# Fitting a minibinder to a peptidase C39-like domain

A phenylalanine sits on a helix of the target, a peptidase C39-like domain-containing protein from Planctomycetaceae, near an isoleucine-bearing strand and several acidic side chains. A 79-residue minibinder was modelled against this site. All structures and effects here come from prediction, and real binding may differ.

Target sequence: MNTVNGREPDLTLDRQEPMRLKRNIILFRCLFILVFPGCQRTETIPIAEFQVIGLPTTVMNFHAAEQESLNWCWAACVQMVLSTRNVMVTQPEIVANVNAGYVEDRPGSPFEVLEQLDRWKSADGQWELEALIGIGPPSLELMSLQFEQKTPLIVAYKNPGLSVGHAVVVTAVIYEQTRHGPRIVKVLVRDPWPDFRSSSGKRELSFEEFQRIETYLLVLPVRATPLF

Starting binder: MRRRFKRHVLARITRDSDGNIIATFTFVGADFSFTDTEVFDPSLSTDEVYAFLMELMRELKEARDVRDFLNALRRIRKA

A model of the two together, with the target as the first chain:
């Protein structure tokens, strides 16, 4: 019975059993019978409590970066994440680092992205960045830990109908607590694609795009080797 | 049981001075965490290593308990 993850923020201990909590959904469904397609504003609908985690819009406006070439969404995402860690690197520099010194309009692999996030040192030399890669959509808990470190994360996914993937920076999440655990309602990103320039890249990531995430990349500050 | 088993697998991937690719995996679940290291021969292409690592991480993410995790790791290491 005792879960080893007792320190994990258990957002609602004893309110959210695993999928077996779905047994209690029957009572909840009776409340939705009154929702009619032709009447989208009923006074009987409960007001959901939404929670927001993430980085402030004003902070991310400062760190936002538009991709400087057609296939440089990855390089722009690396630039944005490093900027939030006070590491200032240009997109051409990032590309040259993985491309034998040449600046070319090319995509970057997840491995190359990981290499360009790794081993940067803080200005005071106390910390350096460790880059990590994960699979599938990141959990709410993992994203929350990143945002507590004031750092966004990169997600990469494939677009339907295109052979190439895309990368964006996740900066905030809106969620609600349910009896089945937290449910993500909205994911906010900075998209380096030029079409989003008017909002400094800010847009909502659709549910379908979130479900198509293949990998995510994040950085953690770790203590640099002590001098004394 | 209030808390569902939450799983994520994170990898740090670096190169050593001989060019070997070193992957350090951390699995974090509800009941346990586990860290292990895999070393890849530098003669493997980056694409080959990446494909292997993604498959490994997918298998580990689907593990239901410690036994399941260790069996998946052993199976993939034999390939």
């Amino acid at each position: 019975m005792n879960t080893v993850n007792g320190r994990e923020p258990d957002l609602t201990l004893d309110r959210q059993e695993p999928m077996r909590l779905k047994r209690n959904i029957i009572l909840f469904r009776c409340l939705f019978i009154l929702v009619f397609p032709g009447c989208q504003r009923t006074e009987t609908i409960p007001i959901a409590e939404f929670q927001v985690i993430g980085l402030p819009t004003t902070v991310m406006n400062f760190h936002a970066a538009e991709q400087e070439s057609l296939n440089w969404c990855w390089a722009a995402c690396v630039q944005m994440v490093l900027s939030t860690r006070n590491v200032m690197v240009t997109q051409p520099e990032i590309v040259a680092n993985v491309n034998a010194g040449y600046v070319e309009d090319r995509p970057g692999s997840p491995f190359e992205v990981l290499e360009q996030l790794d081993r940067w040192k803080s200005a005071d030399g106390q910390w350096e960045l460790e880059a990590l890669i994960g699979i599938g959509p990141p959990s709410l808990e993992l994203m929350s830990l990143q945002f507590e470190q004031k750092t966004p994360l990169i997600v990469a996914y494939k677009n339907p109908g295109l052979s190439v993937g895309h990368a964006v920076v996740v900066t905030a999440v809106i969620y609600e607590q349910t009896r089945h655990g937290p449910r993500i309602v909205k994911v906010l990103v900075r998209d380096p694609w030029p079409d989003f320039r008017s909002s400094s890249g800010k847009r909502e990531l659709s549910f379908e795009e979130f479900q198509r995430i293949e990998t995510y990349l994040l950085v953690l500050p770790v203590r640099a080797t002590p001098l004394f | 049981m209030r808390r569902r088993f939450k799983r994520h697998v994170l990898a740090r991937i670096t190169r050593d001075s001989d060019g070997n690719i070193i992957a350090t995996f951390t699995f974090v679940g509800a009941d346990f965490s586990f860290t292990d290291t895999e070393v890849f021969d530098p003669s493997l292409s980056t694409d080959e290593v990446y494909a292997f690592l993604m498959e490994l991480m997918r298998e580990l993410k689907e593990a239901r308990d410690v036994r399941d995790f260790l069996n998946a790791l052993r199976r993939i290491r034999k390939a």

The binder's first strand paired with the target's backbone at Ile133, while its first helix lay across Phe111 and Ile135. Residues numbered above 79 are the target's, and the rest are the binder's unless stated. Each variant was compared with its parent, the best design up to that point.

## 1. p.Leu10Phe + p.Arg58Lys + p.Phe69Arg

Predicted affinity was essentially unchanged, so the starting design remained the parent. In a shifted pose, position 10 on the first strand traded Leu142 and Tyr216 for Leu132, and Val9 gained a backbone hydrogen bond to Ile135. Lys58, on the first helix, packed against Ile135, which arginine had only grazed. Gains and losses may have cancelled.

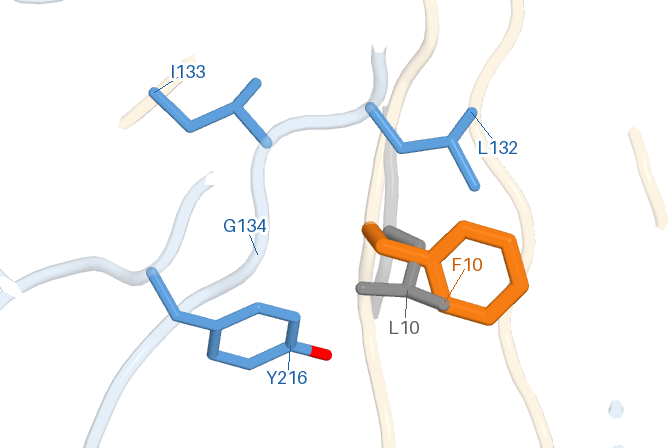
The p.Leu10Phe substitution near Leu132 and Tyr216, with the old side chain gray, the new one orange and target residues blue. Only one of the repeated predictions is pictured each time, with dashes for its possible hydrogen bonds; the text goes by what most predictions agree on, which may be fewer bonds.

## 2. p.Arg3Ile + p.Arg12Gln + p.Arg58Gln

This variant was a poorer predicted binder. It adopted a different pose, with Ile3, in the opening loop, against Leu140, Pro182, Arg183 and Ile184. On the first strand, Arg12 had formed salt bridges with Asp118 and Glu130, whereas neutral glutamine offered only a hydrogen bond and packing to Glu130. Losing that charge pairing plausibly hurt.

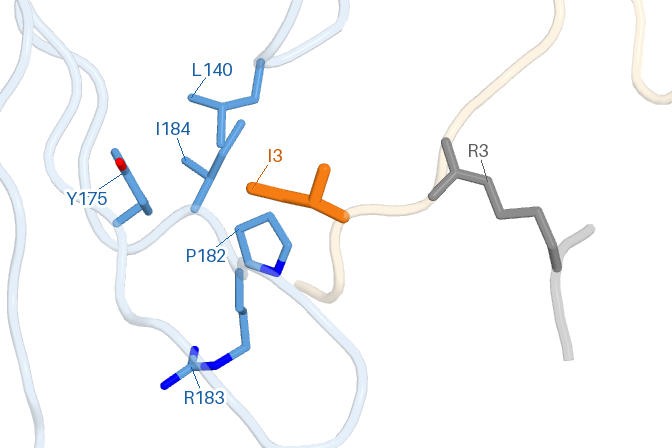
The p.Arg3Ile substitution with Leu140, Pro182 and Ile184.

## 3. p.Met1Leu + p.Arg2Leu + p.Arg4Lys

Predicted affinity held about level, and the parent stayed. The pose shifted, but these loop positions made no lasting target contact before or after.

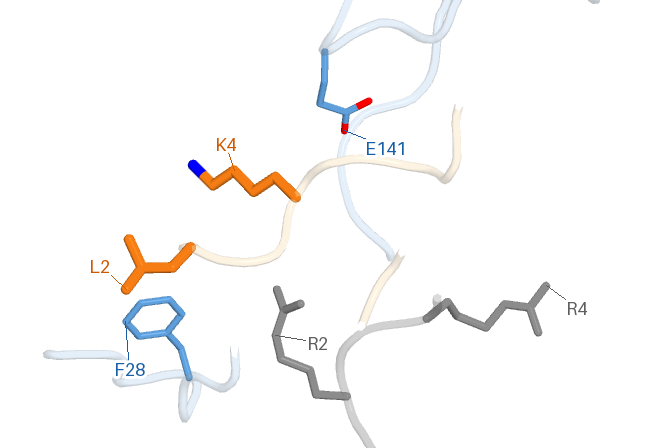
The p.Arg2Leu and p.Arg4Lys substitutions with target Phe28 and Glu141.

## 4. p.Leu10Glu + p.Arg15Ile + p.Ala30Val

Predicted affinity decreased sharply, and no reliable pose emerged. Glutamate put a charge where Leu10 had met Leu142 and Tyr216, while isoleucine could not reproduce Arg15's salt bridge to Glu115. Either could explain the drop; Ala30 had been out of contact.

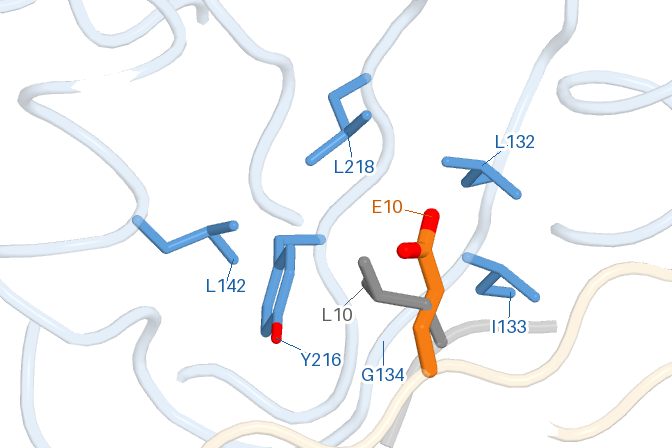
The p.Leu10Glu substitution, laid onto the parent's pose near Leu142 and Tyr216.

## 5. p.Arg3Lys + p.Leu10Trp + p.Phe32Tyr

The result was a much poorer predicted binder that could not be placed with confidence. Of these positions, only 10 had packed firmly on the target. Tryptophan may have been too bulky there, though the other substitutions could have contributed.

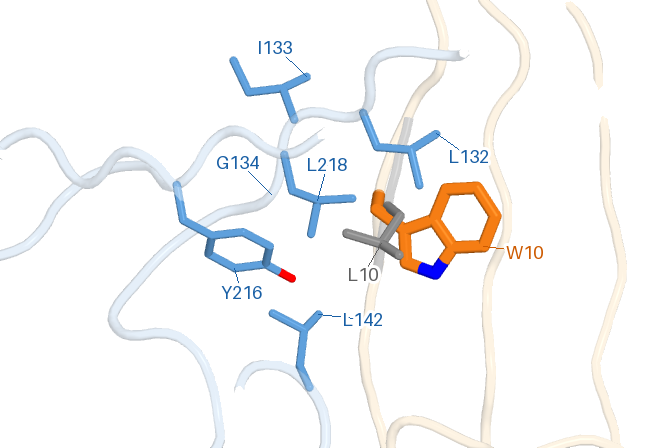
The p.Leu10Trp substitution near Leu132, Leu142 and Tyr216.

## 6. p.Ala11Leu + p.Ile13Leu + p.Met54Phe

Predicted affinity increased, and this variant became the parent. On the first strand, Leu11 kept the backbone hydrogen bond to Ile133 and added packing against Ile133 and Phe111. Leu13 retained Phe111 and Leu114 and reached Glu115. From the helix, Phe54 kept Ile135 but exchanged Thr215 for Phe111.

As the pose shifted, Tyr50 and Leu53 replaced Ile21 and Thr46 against Phe111, and Tyr50 left Pro110 and hydrogen-bonded to Glu115. Enclosing the target's aromatic ring in nonpolar side chains probably helped, although no single substitution could be credited.

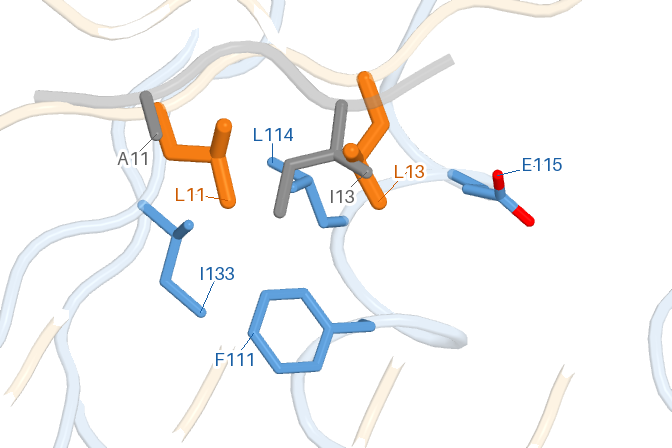
The p.Ala11Leu and p.Ile13Leu substitutions with Phe111, Leu114, Glu115 and Ile133.

## 7. p.Phe5Leu + p.Thr14Ser + p.Val28Ile

Predicted affinity was lower. Loop residue 5 still packed on Glu141, strand residue 14 brushed Arg119 instead of Asp118, and residue 28 stayed clear of the target. The pose moved and Leu13 lost Glu115, but these small differences offered no clear explanation.

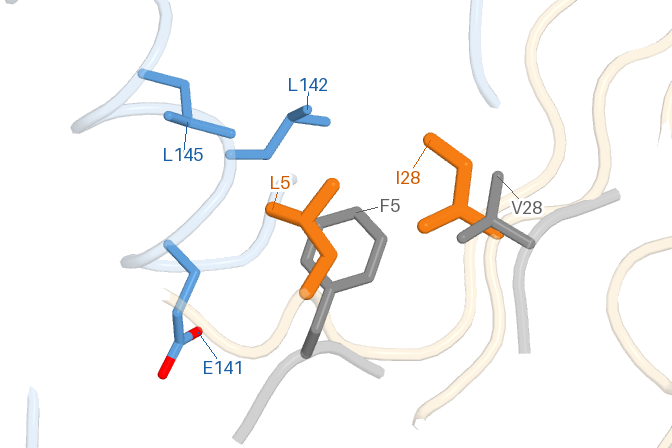
The p.Phe5Leu and p.Val28Ile substitutions, with Glu141, Leu142 and Leu145 drawn.

## 8. p.Leu11Phe + p.Leu53Gly + p.Phe54Ile

A steep decrease in predicted affinity followed, with no dependable pose. All three original residues had touched Phe111. Glycine removed a side chain and can destabilize helices, while the other substitutions reshaped the cluster, so the fit around that ring probably suffered.

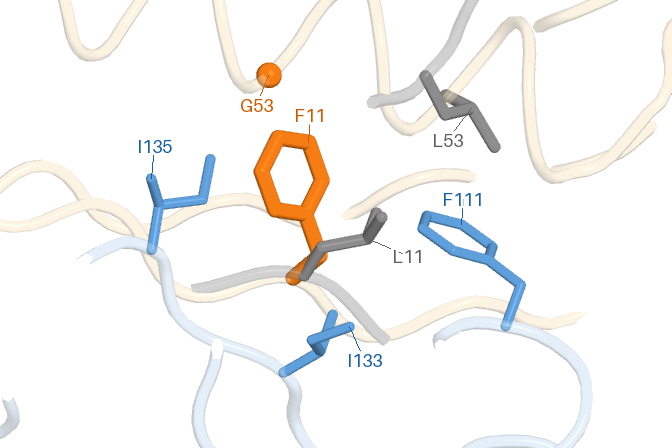
The p.Leu11Phe and p.Leu53Gly substitutions near Phe111, Ile133 and Ile135.

## 9. p.Leu10Gln + p.Leu11Phe + p.Phe54Lys

This was a far poorer predicted binder, and its placement was unresolved. Polar glutamine replaced a leucine that had packed on Leu132 and Tyr216, and charged lysine replaced the ring against Phe111 and Ile135. Both seemed ill suited to such greasy surfaces. Phe11 may have crowded the cluster, but it was never tested alone.

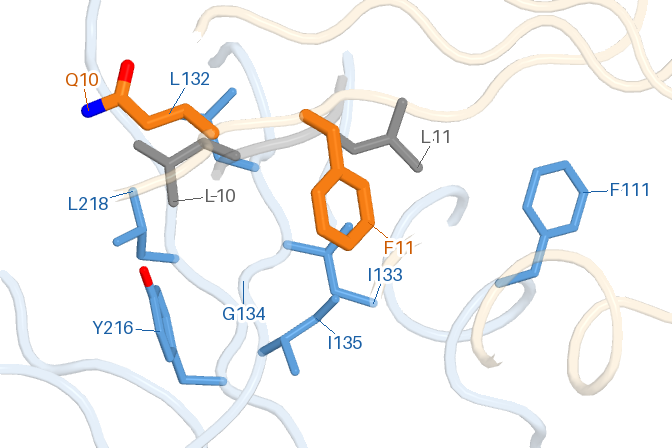
The p.Leu11Phe and p.Leu10Gln substitutions with Phe111, Leu132, Ile133 and Tyr216.

## 10. p.Phe5Leu + p.Leu10Phe + p.Pro42Lys

Predicted affinity was higher, making this the new parent. Phe10 spanned Leu132, Leu142 and Tyr216, where leucine had missed Leu142. Leu5 added Leu142 and Leu145 to its Glu141 contact, and Lys42 sat in a loop off the interface. In the adjusted pose, Phe54 gained Thr215 and His8 lost Leu142.

Fuller coverage of this hydrophobic patch may have helped. Yet Phe10 and Leu5 had appeared in variants 1 and 7, respectively, without an overall gain, so context seemed to matter.

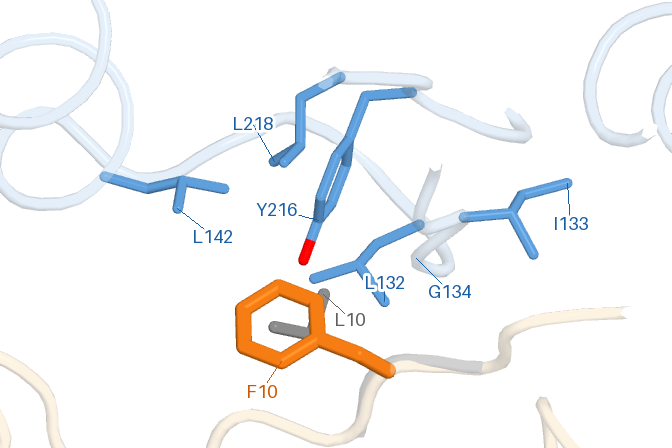
The p.Leu10Phe substitution with Leu132, Leu142 and Tyr216.

## 11. p.Arg12His + p.Leu13Tyr + p.Lys61Arg

Predicted affinity decreased markedly. His12 hydrogen-bonded to Asp118 but lost arginine's salt bridges to Asp118 and Glu130. Tyr13 kept leucine's packing partners and hydrogen-bonded to Glu115, while Tyr50 lost its own bond to that glutamate. Arg61, like lysine, bonded to the Ile135 backbone. As in variant 2, the missing charge at position 12 was a plausible cause.

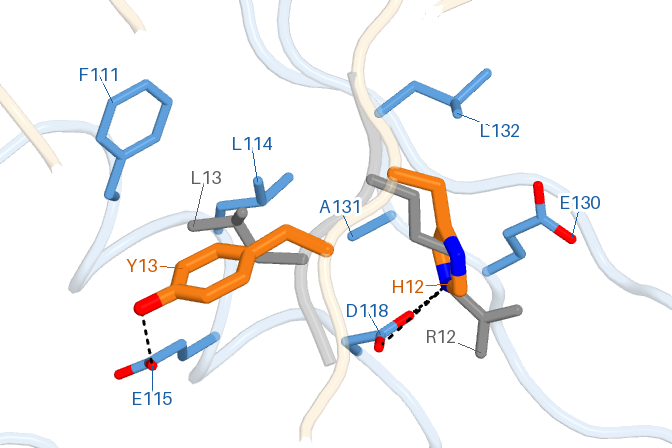
The p.Arg12His and p.Leu13Tyr substitutions with Phe111, Glu115, Asp118 and Glu130.

## 12. p.Val9Phe + p.Leu13Glu + p.Met57Tyr

Much lower predicted affinity came with no trustworthy pose. Glu13 would have placed a negative charge against nonpolar Phe111 and Leu114 and acidic Glu115. Larger rings replacing Val9, near Ile133, and Met57, on Ile135, might also have crowded the paired strands.

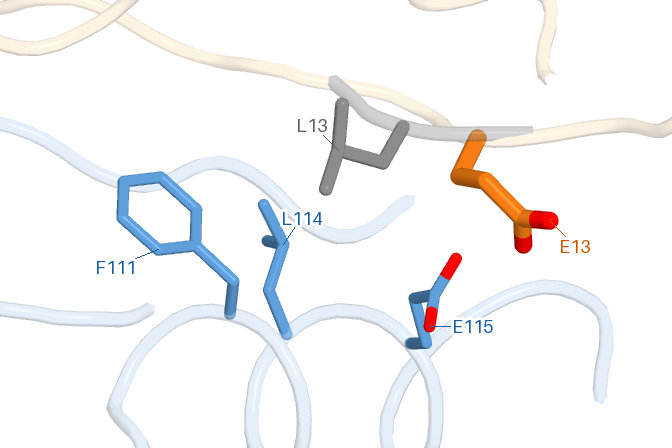
The p.Leu13Glu substitution, laid onto the parent's pose near Phe111, Leu114 and Glu115.

## 13. p.Arg4Lys + p.Phe69Arg + p.Ile76Arg

The variant was a considerably poorer predicted binder. Position 4 still only skimmed Glu141, and positions 69 and 76, on the second helix, made no steady target contact. Nevertheless, the pose shifted: Phe54 lost Phe111 and Thr215, Leu13 lost Glu115, and Phe25 and Phe27 met target Ile26, Cys30 and Ile33.

The first two substitutions had been tolerated in variants on the starting design. Arg76, alone or with Arg69, may therefore have disturbed the binder's own packing.

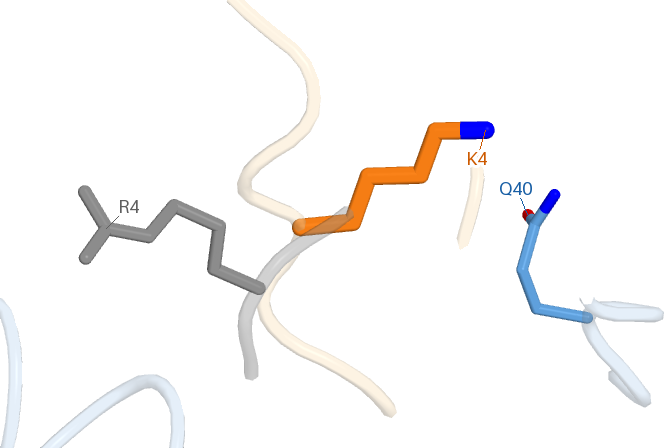
The p.Arg4Lys substitution with target Gln40.

## 14. p.Thr14Asn + p.Leu53Ile + p.Met57Glu

Predicted affinity was far lower, leaving no credible pose. Glutamate brought a charge to where Met57 had rested on Ile135, and β-branched isoleucine may have fitted the helix and Phe111 less well than Leu53. Thr14 had made only glancing contact with Asp118.

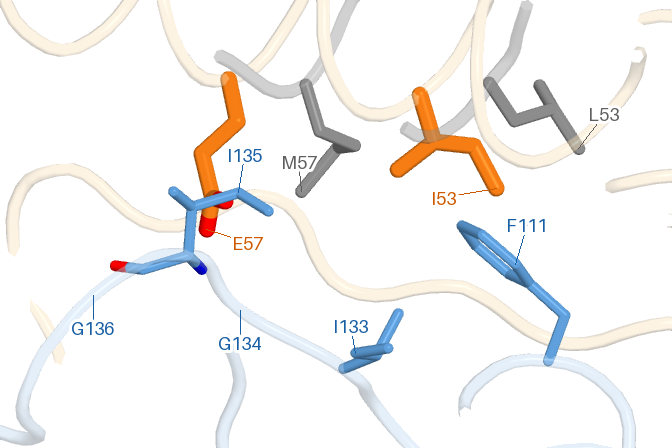
The p.Met57Glu and p.Leu53Ile substitutions, laid onto the parent's pose near Phe111 and Ile135.

## 15. p.Arg4Lys + p.Phe10Val + p.Tyr50His

This combination greatly decreased predicted affinity. Val10 touched Ile133 instead of Leu132, Leu142 and Tyr216, apparently too short to cover them. His50 kept Phe111 but lost tyrosine's packing on Glu112 and hydrogen bond to Glu115. Lys4 drifted from Glu141, and His8 lost a hydrogen bond to Ser139.

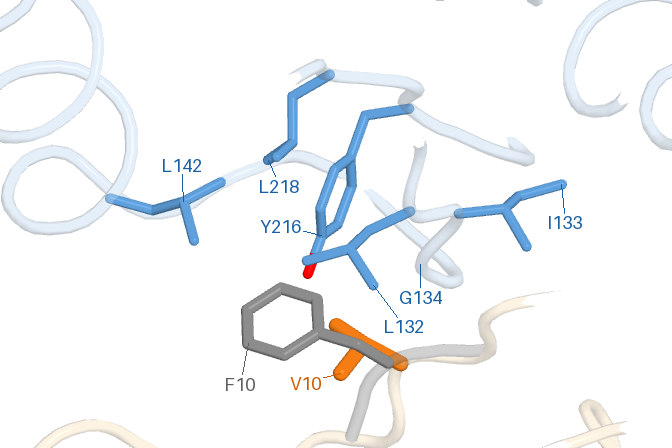
The p.Phe10Val substitution near Leu132, Ile133, Leu142 and Tyr216.

## 16. p.Phe27Glu + p.Val28Ile + p.Asp36Arg

This variant was a better predicted binder and replaced the parent. None of these positions, on the second and third strands, held a target contact before or after, and Leu5 lost Leu142 and Leu145. The contacts did not explain the gain, which might have arisen within the binder's own sheet.

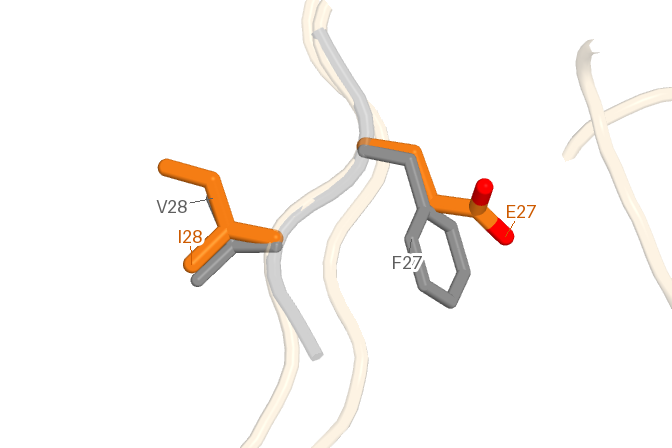
The p.Val28Ile and p.Phe27Glu substitutions, with no target residue near enough to draw.

## What this target wants

The best design was variant 16, which also carried the substitutions of variants 6 and 10. Its predicted affinity was far higher than the starting design's, and its interface was modelled with confidence.

Final binder: MRRRLKRHVFLRLTRDSDGNIIATFTEIGADFSFTRTEVFDKSLSTDEVYAFLFELMRELKEARDVRDFLNALRRIRKA

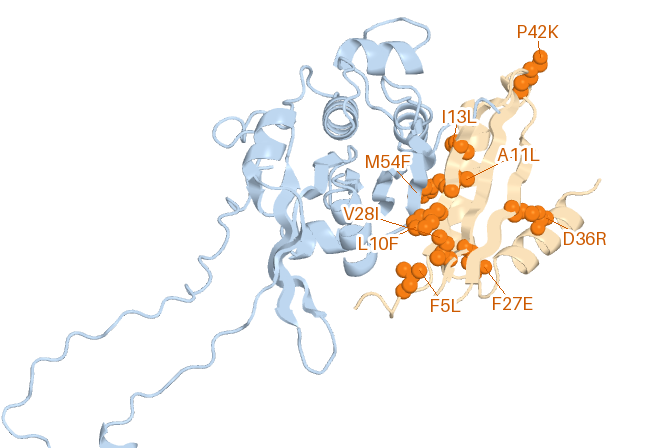
The final complex, with the target pale blue, the binder pale orange and side chains differing from the start as orange spheres.

The predictions favored a strand paired with Ile133 and a nonpolar enclosure for Phe111, built from Leu11, Leu13, Tyr50, Leu53 and Phe54. Phenylalanine at position 10 covered Leu132, Leu142 and Tyr216. Phe54, Met57 and Arg58 packed on Ile135, and Lys61 hydrogen-bonded to its backbone.

At the acidic rim, they favored arginine at 12 for Asp118 and Glu130, with Arg15 and the Tyr50 hydroxyl serving Glu115.

Although substitutions always came in groups, the predictions argued against polar or charged residues at 10, 13, 54 and 57, valine or tryptophan at 10, phenylalanine at 11 and glycine at 53. They also disfavored removing the charge at 12 or putting arginines in place of the second helix's hydrophobic residues.